# Mutating a minibinder against a Gordonia DA1-like protein

The target is the Protein DA1-like domain-containing protein from Gordonia.

Target sequence, possibly a single domain: MHEFNFHYCPRCADERVSAKEAGRLGLKALRDLQRLGMEFSIQPSFRMSEGEDRSPERRHLVTGWCSHWTINGKVTRVEVVLRRGLPRVDAISTFVHELGHAYARGEGFNASDSLEEGFCNAISYFYLNRFVPGSERHRNVIVNRSDNYGAGFREAMTILRDEGMPALLCRLKEGKAQ

Starting binder sequence: MKVTLTRHLKRLGRPPLSISVEVTKNEDETSIKIEAAVPPFSEKIKEDDGLFDEEFLREYKEEAEQMIKEALAIIEQ

The predicted pose of the binder on its target:
């Protein structure tokens, strides 16, 4: 059962993926991003969250997260976790978004919260647009975000569109001590 | 030895949330620091800030406790 009707239309609810299929989609997304120039210095691990919570009164719904560990200030491990039972396009969108955070930690991004979150939304938007037919609703949600993170998305997309991925990545690493 | 574990949670219809646990171990002491942030992430959340209701604090306290256990497991190796 979906926890929020307004987030899952009946057609989207019918497209929920198994843990095995979500894993396959996630690994494909990782490979595709690598081929597009996102070389991961720290290879992220992947898992599905423990079974779906049966608390329908939850006021917020976590679809996924990125964890990173440091030992004495050095990032040693990154992990992407997806919630079980997401519809296919939501699973892909969430996984690519969290891969953005995993990449940021492994590559030492030093960007504002707005721009880093914007980057994660930008690669998710780009990925959905290029590889995922029928993702228009999900892309529109990203584009139409009006808050500080929407501004970060528009900034990241402008750089990506006008200057390309290497320039965007360079901007995101800007500010590191030399 | 210092170990941190940070989770950046993507939430439907809500701003993202960052939870960070830092464990520092010396010969004589182990100290634990917990931080949570909501957008803008530069603002840190104090437990008694009043920005969170009781249900939110209960949910993320459990998450933080699990994160502490994971960080301690690493530092005890």
């Amino acid at each position: 059962m979906h926890e929020f009707n307004f987030h899952y239309c009946p057609r989207c609810a019918d497209e929920r993926v198994s843990a095995k299929e979500a894993g396959r989609l996630g690994l494909k997304a990782l490979r595709d991003l690598q081929r597009l120039g996102m070389e991961f210095s720290i290879q992220p691990s992947f898992r599905m969250s423990e079974g779906e919570d049966r608390s329908p009164e939850r006021r917020h719904l976590v679809t996924g997260w990125c964890s990173h560990w440091t030992i004495n200030g050095k990032v040693t491990r990154v992990e992407v976790v997806l919630r079980r039972g997401l519809p296919r396009v939501d699973a892909i969108s969430t996984f690519v978004h969290e891969l953005g955070h995993a990449y940021a930690r492994g590559e030492g991004f030093n960007a504002s919260d707005s721009l880093e979150e914007g980057f994660c939304n930008a690669i998710s938007y780009f990925y959905l647009n290029r590889f995922v037919p029928g993702s228009e609703r999900h892309r529109n949600v990203i584009v139409n975000r009006s808050d500080n993170y929407g501004a970060g998305f528009r900034e990241a997309m402008t750089i990506l569109r006008d200057e390309g991925m290497p320039a965007l990545l360079c901007r995101l690493k800007e500010g590191k001590a030399q | 030895m210092k170990v941190t574990l940070t989770r950046h949670l993507k939430r439907l219809g809500r701003p993202p949330l960052s939870i960070s646990v830092e464990v520092t171990k010396n010969e004589d002491e182990t100290s634990i620091k917990i931080e949570a942030a909501v957008p803008p992430f530069s603002e840190k959340i104090k437990e008694d800030d009043g920005l969170f209701d009781e249900e939110f604090l209960r949910e993320y306290k459990e998450e933080a406790e699990q994160m502490i256990k994971e960080a301690l497991a690493i530092i005890e190796q």

All structures and binding outcomes here are computed predictions, not measurements.

## Leucine 5 to tryptophan, arginine 14 to histidine

With these mutations applied, predicted binding is reduced. In the starting binder, strand residue Leu5 rests against target Trp69, and loop residue Arg14 grazes target Arg145. Tryptophan may be too bulky here, but the mutant cannot be placed reliably, and neither mutation can be singled out.

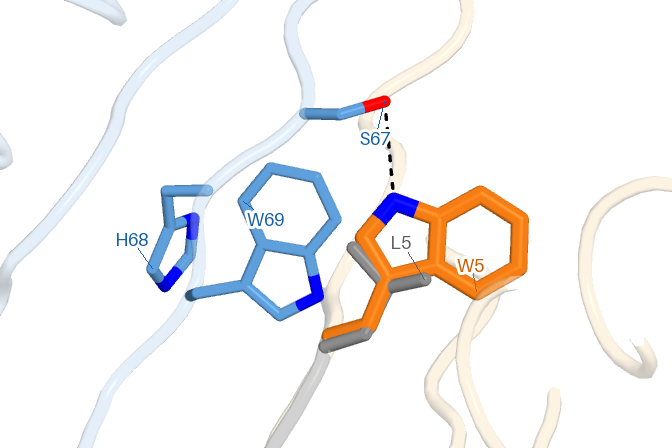
Leucine 5 to tryptophan near target Ser67, His68 and Trp69, with the old side chain gray, the new orange and the target's residues blue. Each close-up shows one of several predicted models, with close polar atoms joined by dashes; the text counts only contacts that most of the models share.

## Leucine 9 to isoleucine, proline 39 to lysine

Modelled binding under this pair is impaired. Binder Leu9 originally lies against target Val62 and Trp65, and binder Pro39 against target Tyr149. Altered branching or a looser, charged loop could spoil those fits, though the mutant's position is too uncertain to tell.

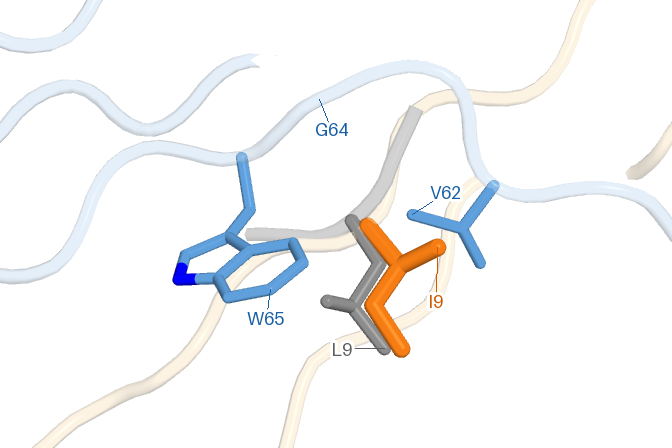
Leucine 9 to isoleucine, overlaid on the earlier pose, near target Val62 and Trp65.

## Arginine 7 to tyrosine, proline 16 to glutamine

Against the starting design, this mutant is predicted to lose heavily on binding. Binder Arg7, despite the nearby positive charge of target Arg47, lies along target Trp65 and hydrogen-bonds to Ser67. Binder Pro16 meets target Tyr149. Either interaction may matter, but no dependable complex emerges for comparison.

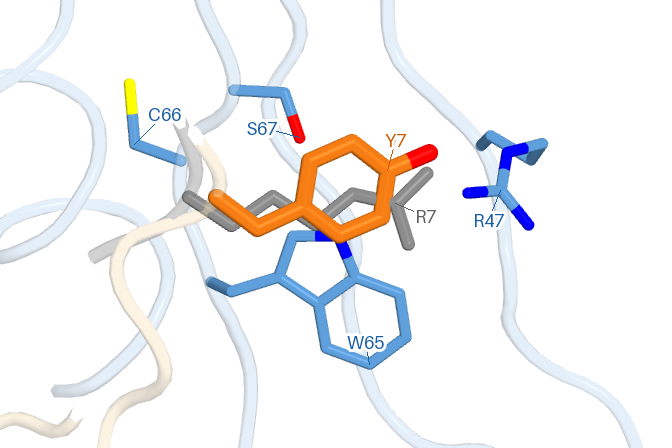
Arginine 7 to tyrosine near target Arg47, Trp65 and Ser67.

## Arginine 14 to tyrosine, tyrosine 60 to serine

The thing to know about this pair is that it leaves predicted binding about the same. Binder Tyr14 settles against target Leu61, while helix position 60 has no persistent contact before or after. The binder shifts, losing packing against target Thr63 and Trp69, which may offset the gain.

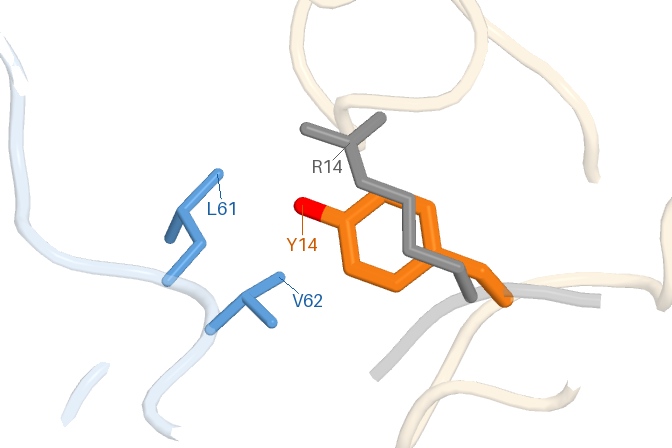
Arginine 14 to tyrosine near target Leu61 and Val62, with the old binder overlaid on the new pose.

## Threonine 6 to arginine, isoleucine 74 to alanine

This mutant brings no real gain or loss in computed binding. Binder Arg6 keeps threonine's packing and backbone hydrogen bond with target His68, a bond that needs no particular side chain. On the binder's helix, the smaller Ala74 only brushes target Trp69, where isoleucine packs.

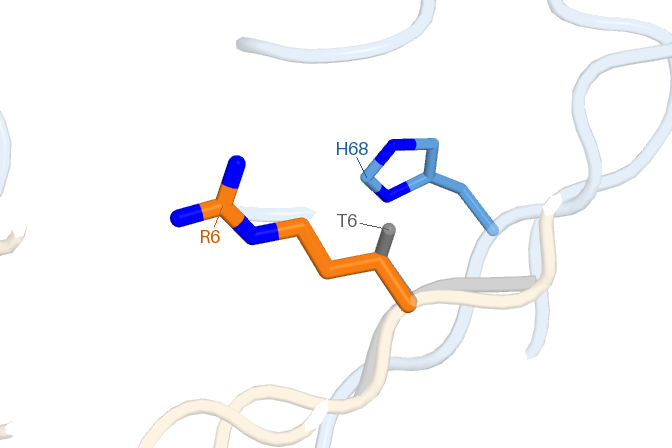
Threonine 6 to arginine beside target His68.

## Phenylalanine 56 to valine

With this mutation applied, binding is expected to be maintained. Neither side chain at this binder helix position holds a lasting target contact, which probably explains the indifference.

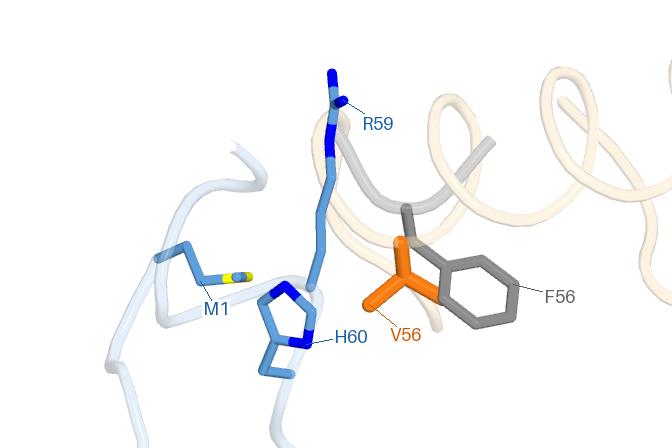
Phenylalanine 56 to valine, with target Met1, Arg59 and His60.

## Valine 3 to lysine, tyrosine 60 to glutamine

Predicted binding under these mutations is impaired. Binder Val3 only skims target Thr70 and Ile71, and binder Tyr60 has no stable partner on the target. The mutant has no reliable placement, and the contacts leave the loss unexplained.

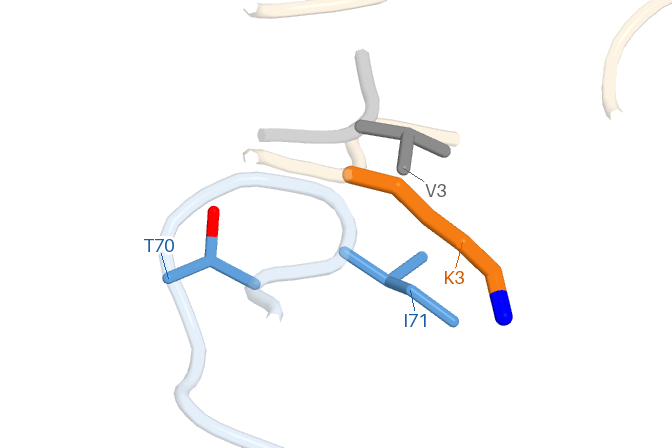
Valine 3 to lysine, overlaid on the earlier pose, near target Thr70 and Ile71.

## Arginine 14 to proline

Against the best design so far, still the starting sequence, proline likely ties on predicted binding. Like arginine, it grazes target Arg145, and it also brushes Arg59 and His60. Binder Pro16 gains contact with target Glu117, while binder Phe41 loses its hydrogen bond to target Asp113, perhaps an even trade.

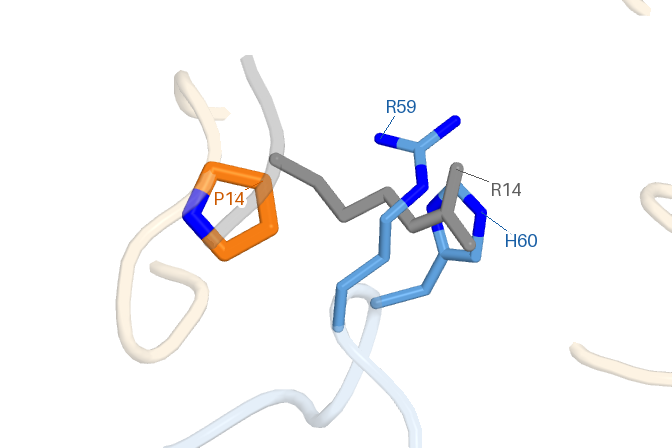
Arginine 14 to proline near target Arg59 and His60.

## Lysine 10 to leucine, aspartate 53 to serine

This pair greatly strengthens the predicted interaction and becomes the best design so far. Like lysine, binder Leu10 pairs its backbone with target Thr63 and Gly64 and nestles against Thr94 and His97. Leucine plausibly fills this site without the cost of stripping water from a charge.

Binder loop position 53 has no steady contact either way, but the two mutations' effects cannot be separated. Elsewhere, binder Tyr60 gains packing against target Arg58, while binder Arg11 and Leu12 lose it against target Val62 and Thr63, respectively.

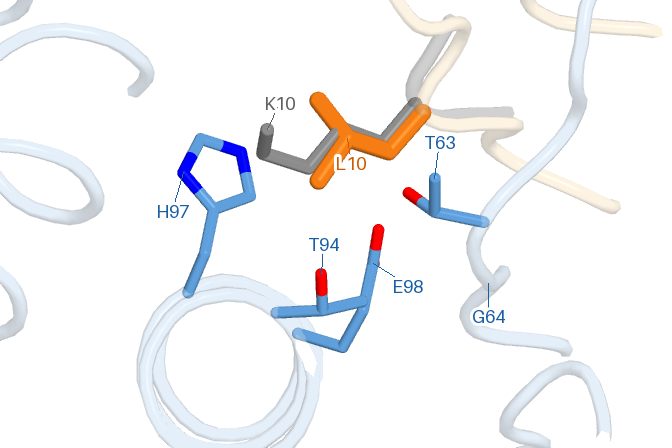
Lysine 10 to leucine among target Thr63, Gly64, Thr94, His97 and Glu98.

## Arginine 14 to aspartate, glutamate 70 to glycine

This mutant is dropped, as it is predicted to bind worse. Binder Arg14 by now leans on target His60. Aspartate keeps that contact and adds a hydrogen bond, but binder Tyr60 loses its hold on target Arg58 and His60. Binder Gly70 gives up a faint contact with target Trp69 and may destabilize the helix.

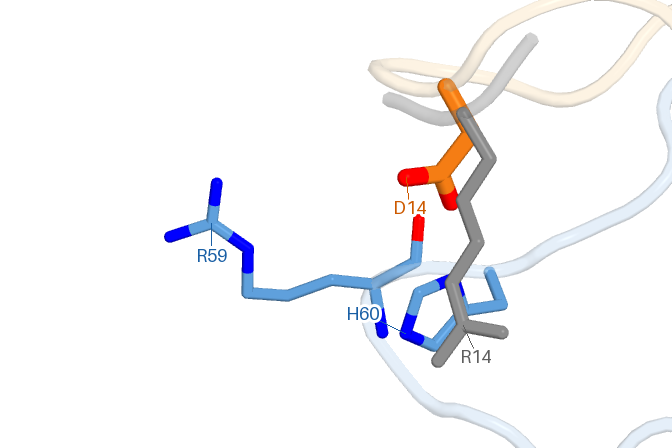
Arginine 14 to aspartate near target Arg59 and His60.

## Arginine 7 to serine, arginine 14 to serine

With both serines in place, modelled binding is sharply reduced. Binder Ser7 still hydrogen-bonds to target Ser67 and escapes the like charge of Arg47, but no longer packs against Trp65 or Ser67. Both mutants replacing Arg7 fare badly, suggesting that its long, flexible side chain matters, though neither isolates it. Binder Ser14 gains a hydrogen bond to target His60, while binder Thr4 and Tyr60 each lose one to the target.

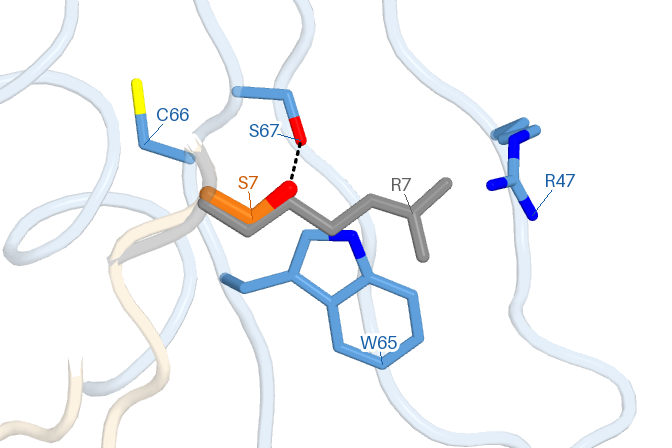
Arginine 7 to serine near target Arg47, Trp65 and Ser67.

## Glutamate 59 to arginine, tyrosine 60 to phenylalanine

Computed binding under these helix mutations is severely impaired. Beforehand, binder Glu59 has a backbone hydrogen bond with target Arg58, and binder Tyr60 touches target Arg58 and hydrogen-bonds to His60. Neither replacement holds a contact, the binder shifts, and its Glu63 loses a salt bridge to target Arg58. Added positive charge near target arginines and the missing tyrosine hydroxyl may both contribute.

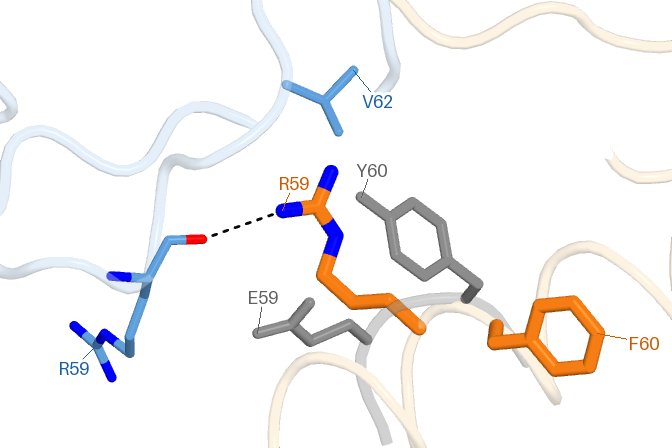
Glutamate 59 to arginine and tyrosine 60 to phenylalanine near target Arg59 and Val62, with the old binder overlaid on the new pose.

## Proline 40 to glycine

Against the best design so far, glycine likely wins on predicted binding, and it is carried forward. Binder Pro40 only grazes target Asp113 and Tyr149, whereas Gly40 makes backbone hydrogen bonds to target Asp113 and Asn148. Glycine has the flexibility and backbone NH that proline lacks, probably letting the loop reach these polar partners.

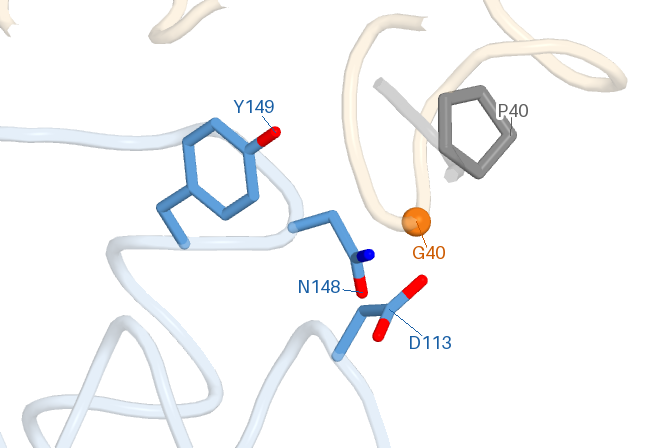
Proline 40 to glycine near target Asp113, Asn148 and Tyr149.

## Lysine 2 to asparagine, threonine 6 to glutamine

The thing to know about this pair is that it weakens the modelled interaction. Both binder strand positions keep their contacts, with target Asn72 and His68 respectively, so there is no local explanation. Farther away, binder Arg11, Arg14 and Tyr60 each lose an interaction with target His60, which may contribute.

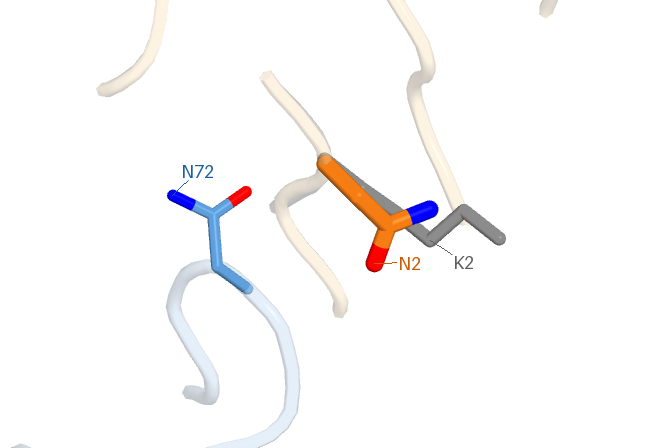
Lysine 2 to asparagine beside target Asn72.

## Glutamate 63 to phenylalanine, alanine 64 to isoleucine

This mutant is a keeper, predicted to bind better. Binder helix position 63 trades its salt bridge with target Arg58 for packing against Glu52 and Trp65. Covering tryptophan with an aromatic ring may be worth more than the charge pair. Binder position 64 makes no lasting target contact either way, but could contribute through the fold.

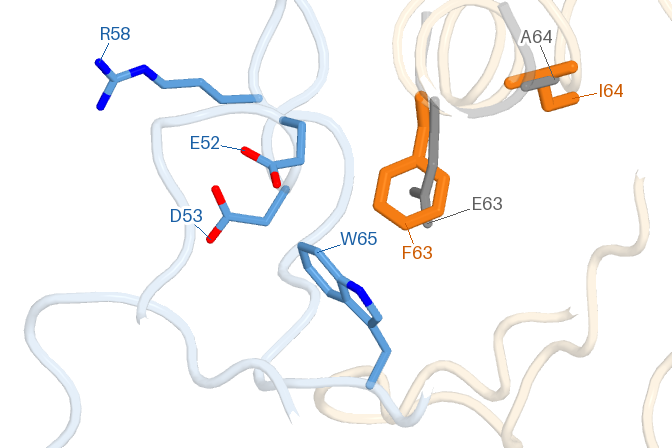
Glutamate 63 to phenylalanine and alanine 64 to isoleucine near target Glu52, Arg58 and Trp65.

## Lysine 2 to glycine

The effect of this mutation on predicted binding is detrimental. Backbone bonds to target Asn72 survive, but binder Thr4 loses a hydrogen bond to target Thr70. Glycine, like asparagine, favors strands less than lysine does, so the strand's end may loosen.

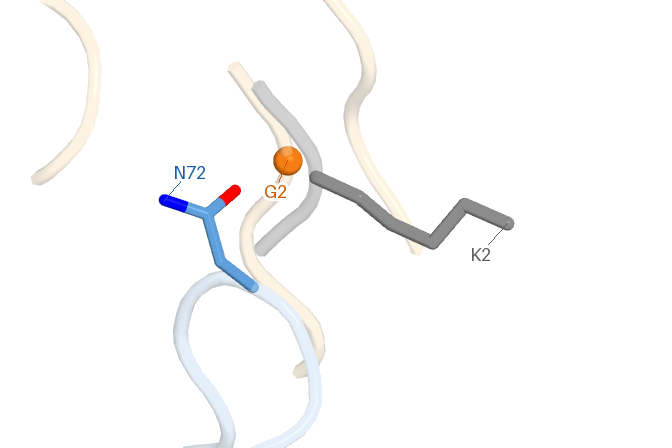
Lysine 2 to glycine beside target Asn72.

## Leucine 5 to histidine

With histidine in place, binding is expected to be maintained. Binder His5 preserves leucine's contact with target Trp69 and adds a hydrogen bond to Ser67, while the binder's helix gains packing against target Val62 and Glu52. The cost of partly burying a polar ring may cancel these gains, and the mutation is not kept.

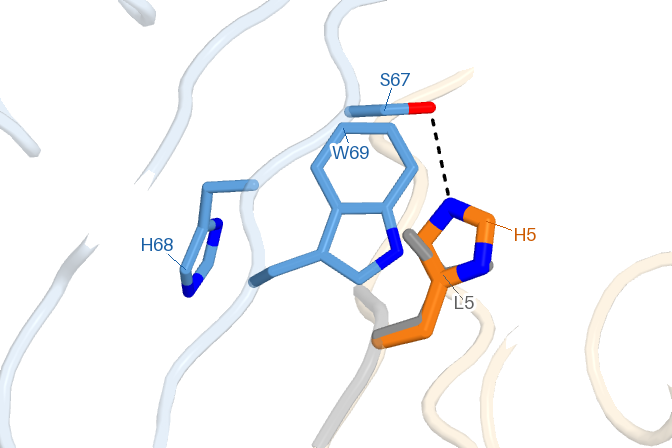
Leucine 5 to histidine near target Ser67, His68 and Trp69.

## The final design

The best design overall combines lysine 10 to leucine, proline 40 to glycine, aspartate 53 to serine, glutamate 63 to phenylalanine and alanine 64 to isoleucine. It is predicted to bind far better than the start, with a confidently modelled interface.

Final sequence: MKVTLTRHLLRLGRPPLSISVEVTKNEDETSIKIEAAVPGFSEKIKEDDGLFSEEFLREYKEFIEQMIKEALAIIEQ

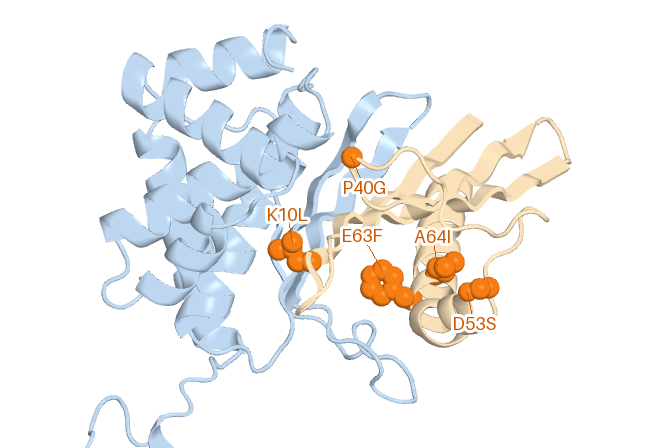
The final complex, with the target pale blue, the binder pale orange and mutated side chains as orange spheres.

## What this target wants from a binder

The predictions favor a binder whose residues 2 to 12 pair, backbone to backbone, with the target from Asn72 to Leu61. Along that stretch they favor lysine at 2, leucine or histidine at 5 against target Trp69, arginine at 7 and leucine at 9 against target Trp65, and leucine at 10 against target Thr94 and His97. Binder His8, never varied, hydrogen-bonds to target Glu98, His101 and Glu117.

Beyond the strand, they favor flexible glycine at 40 near target Asp113, glutamate at 59 and tyrosine at 60 beside target His60, and aromatic phenylalanine at 63 against target Trp65. Binder position 56 tolerates valine, and position 14 proline.

They disfavor glycine at 2 and, on the less certain evidence of paired mutations, bulky tryptophan at 5, replacing Arg7, and positive charge at binder positions 10 or 59.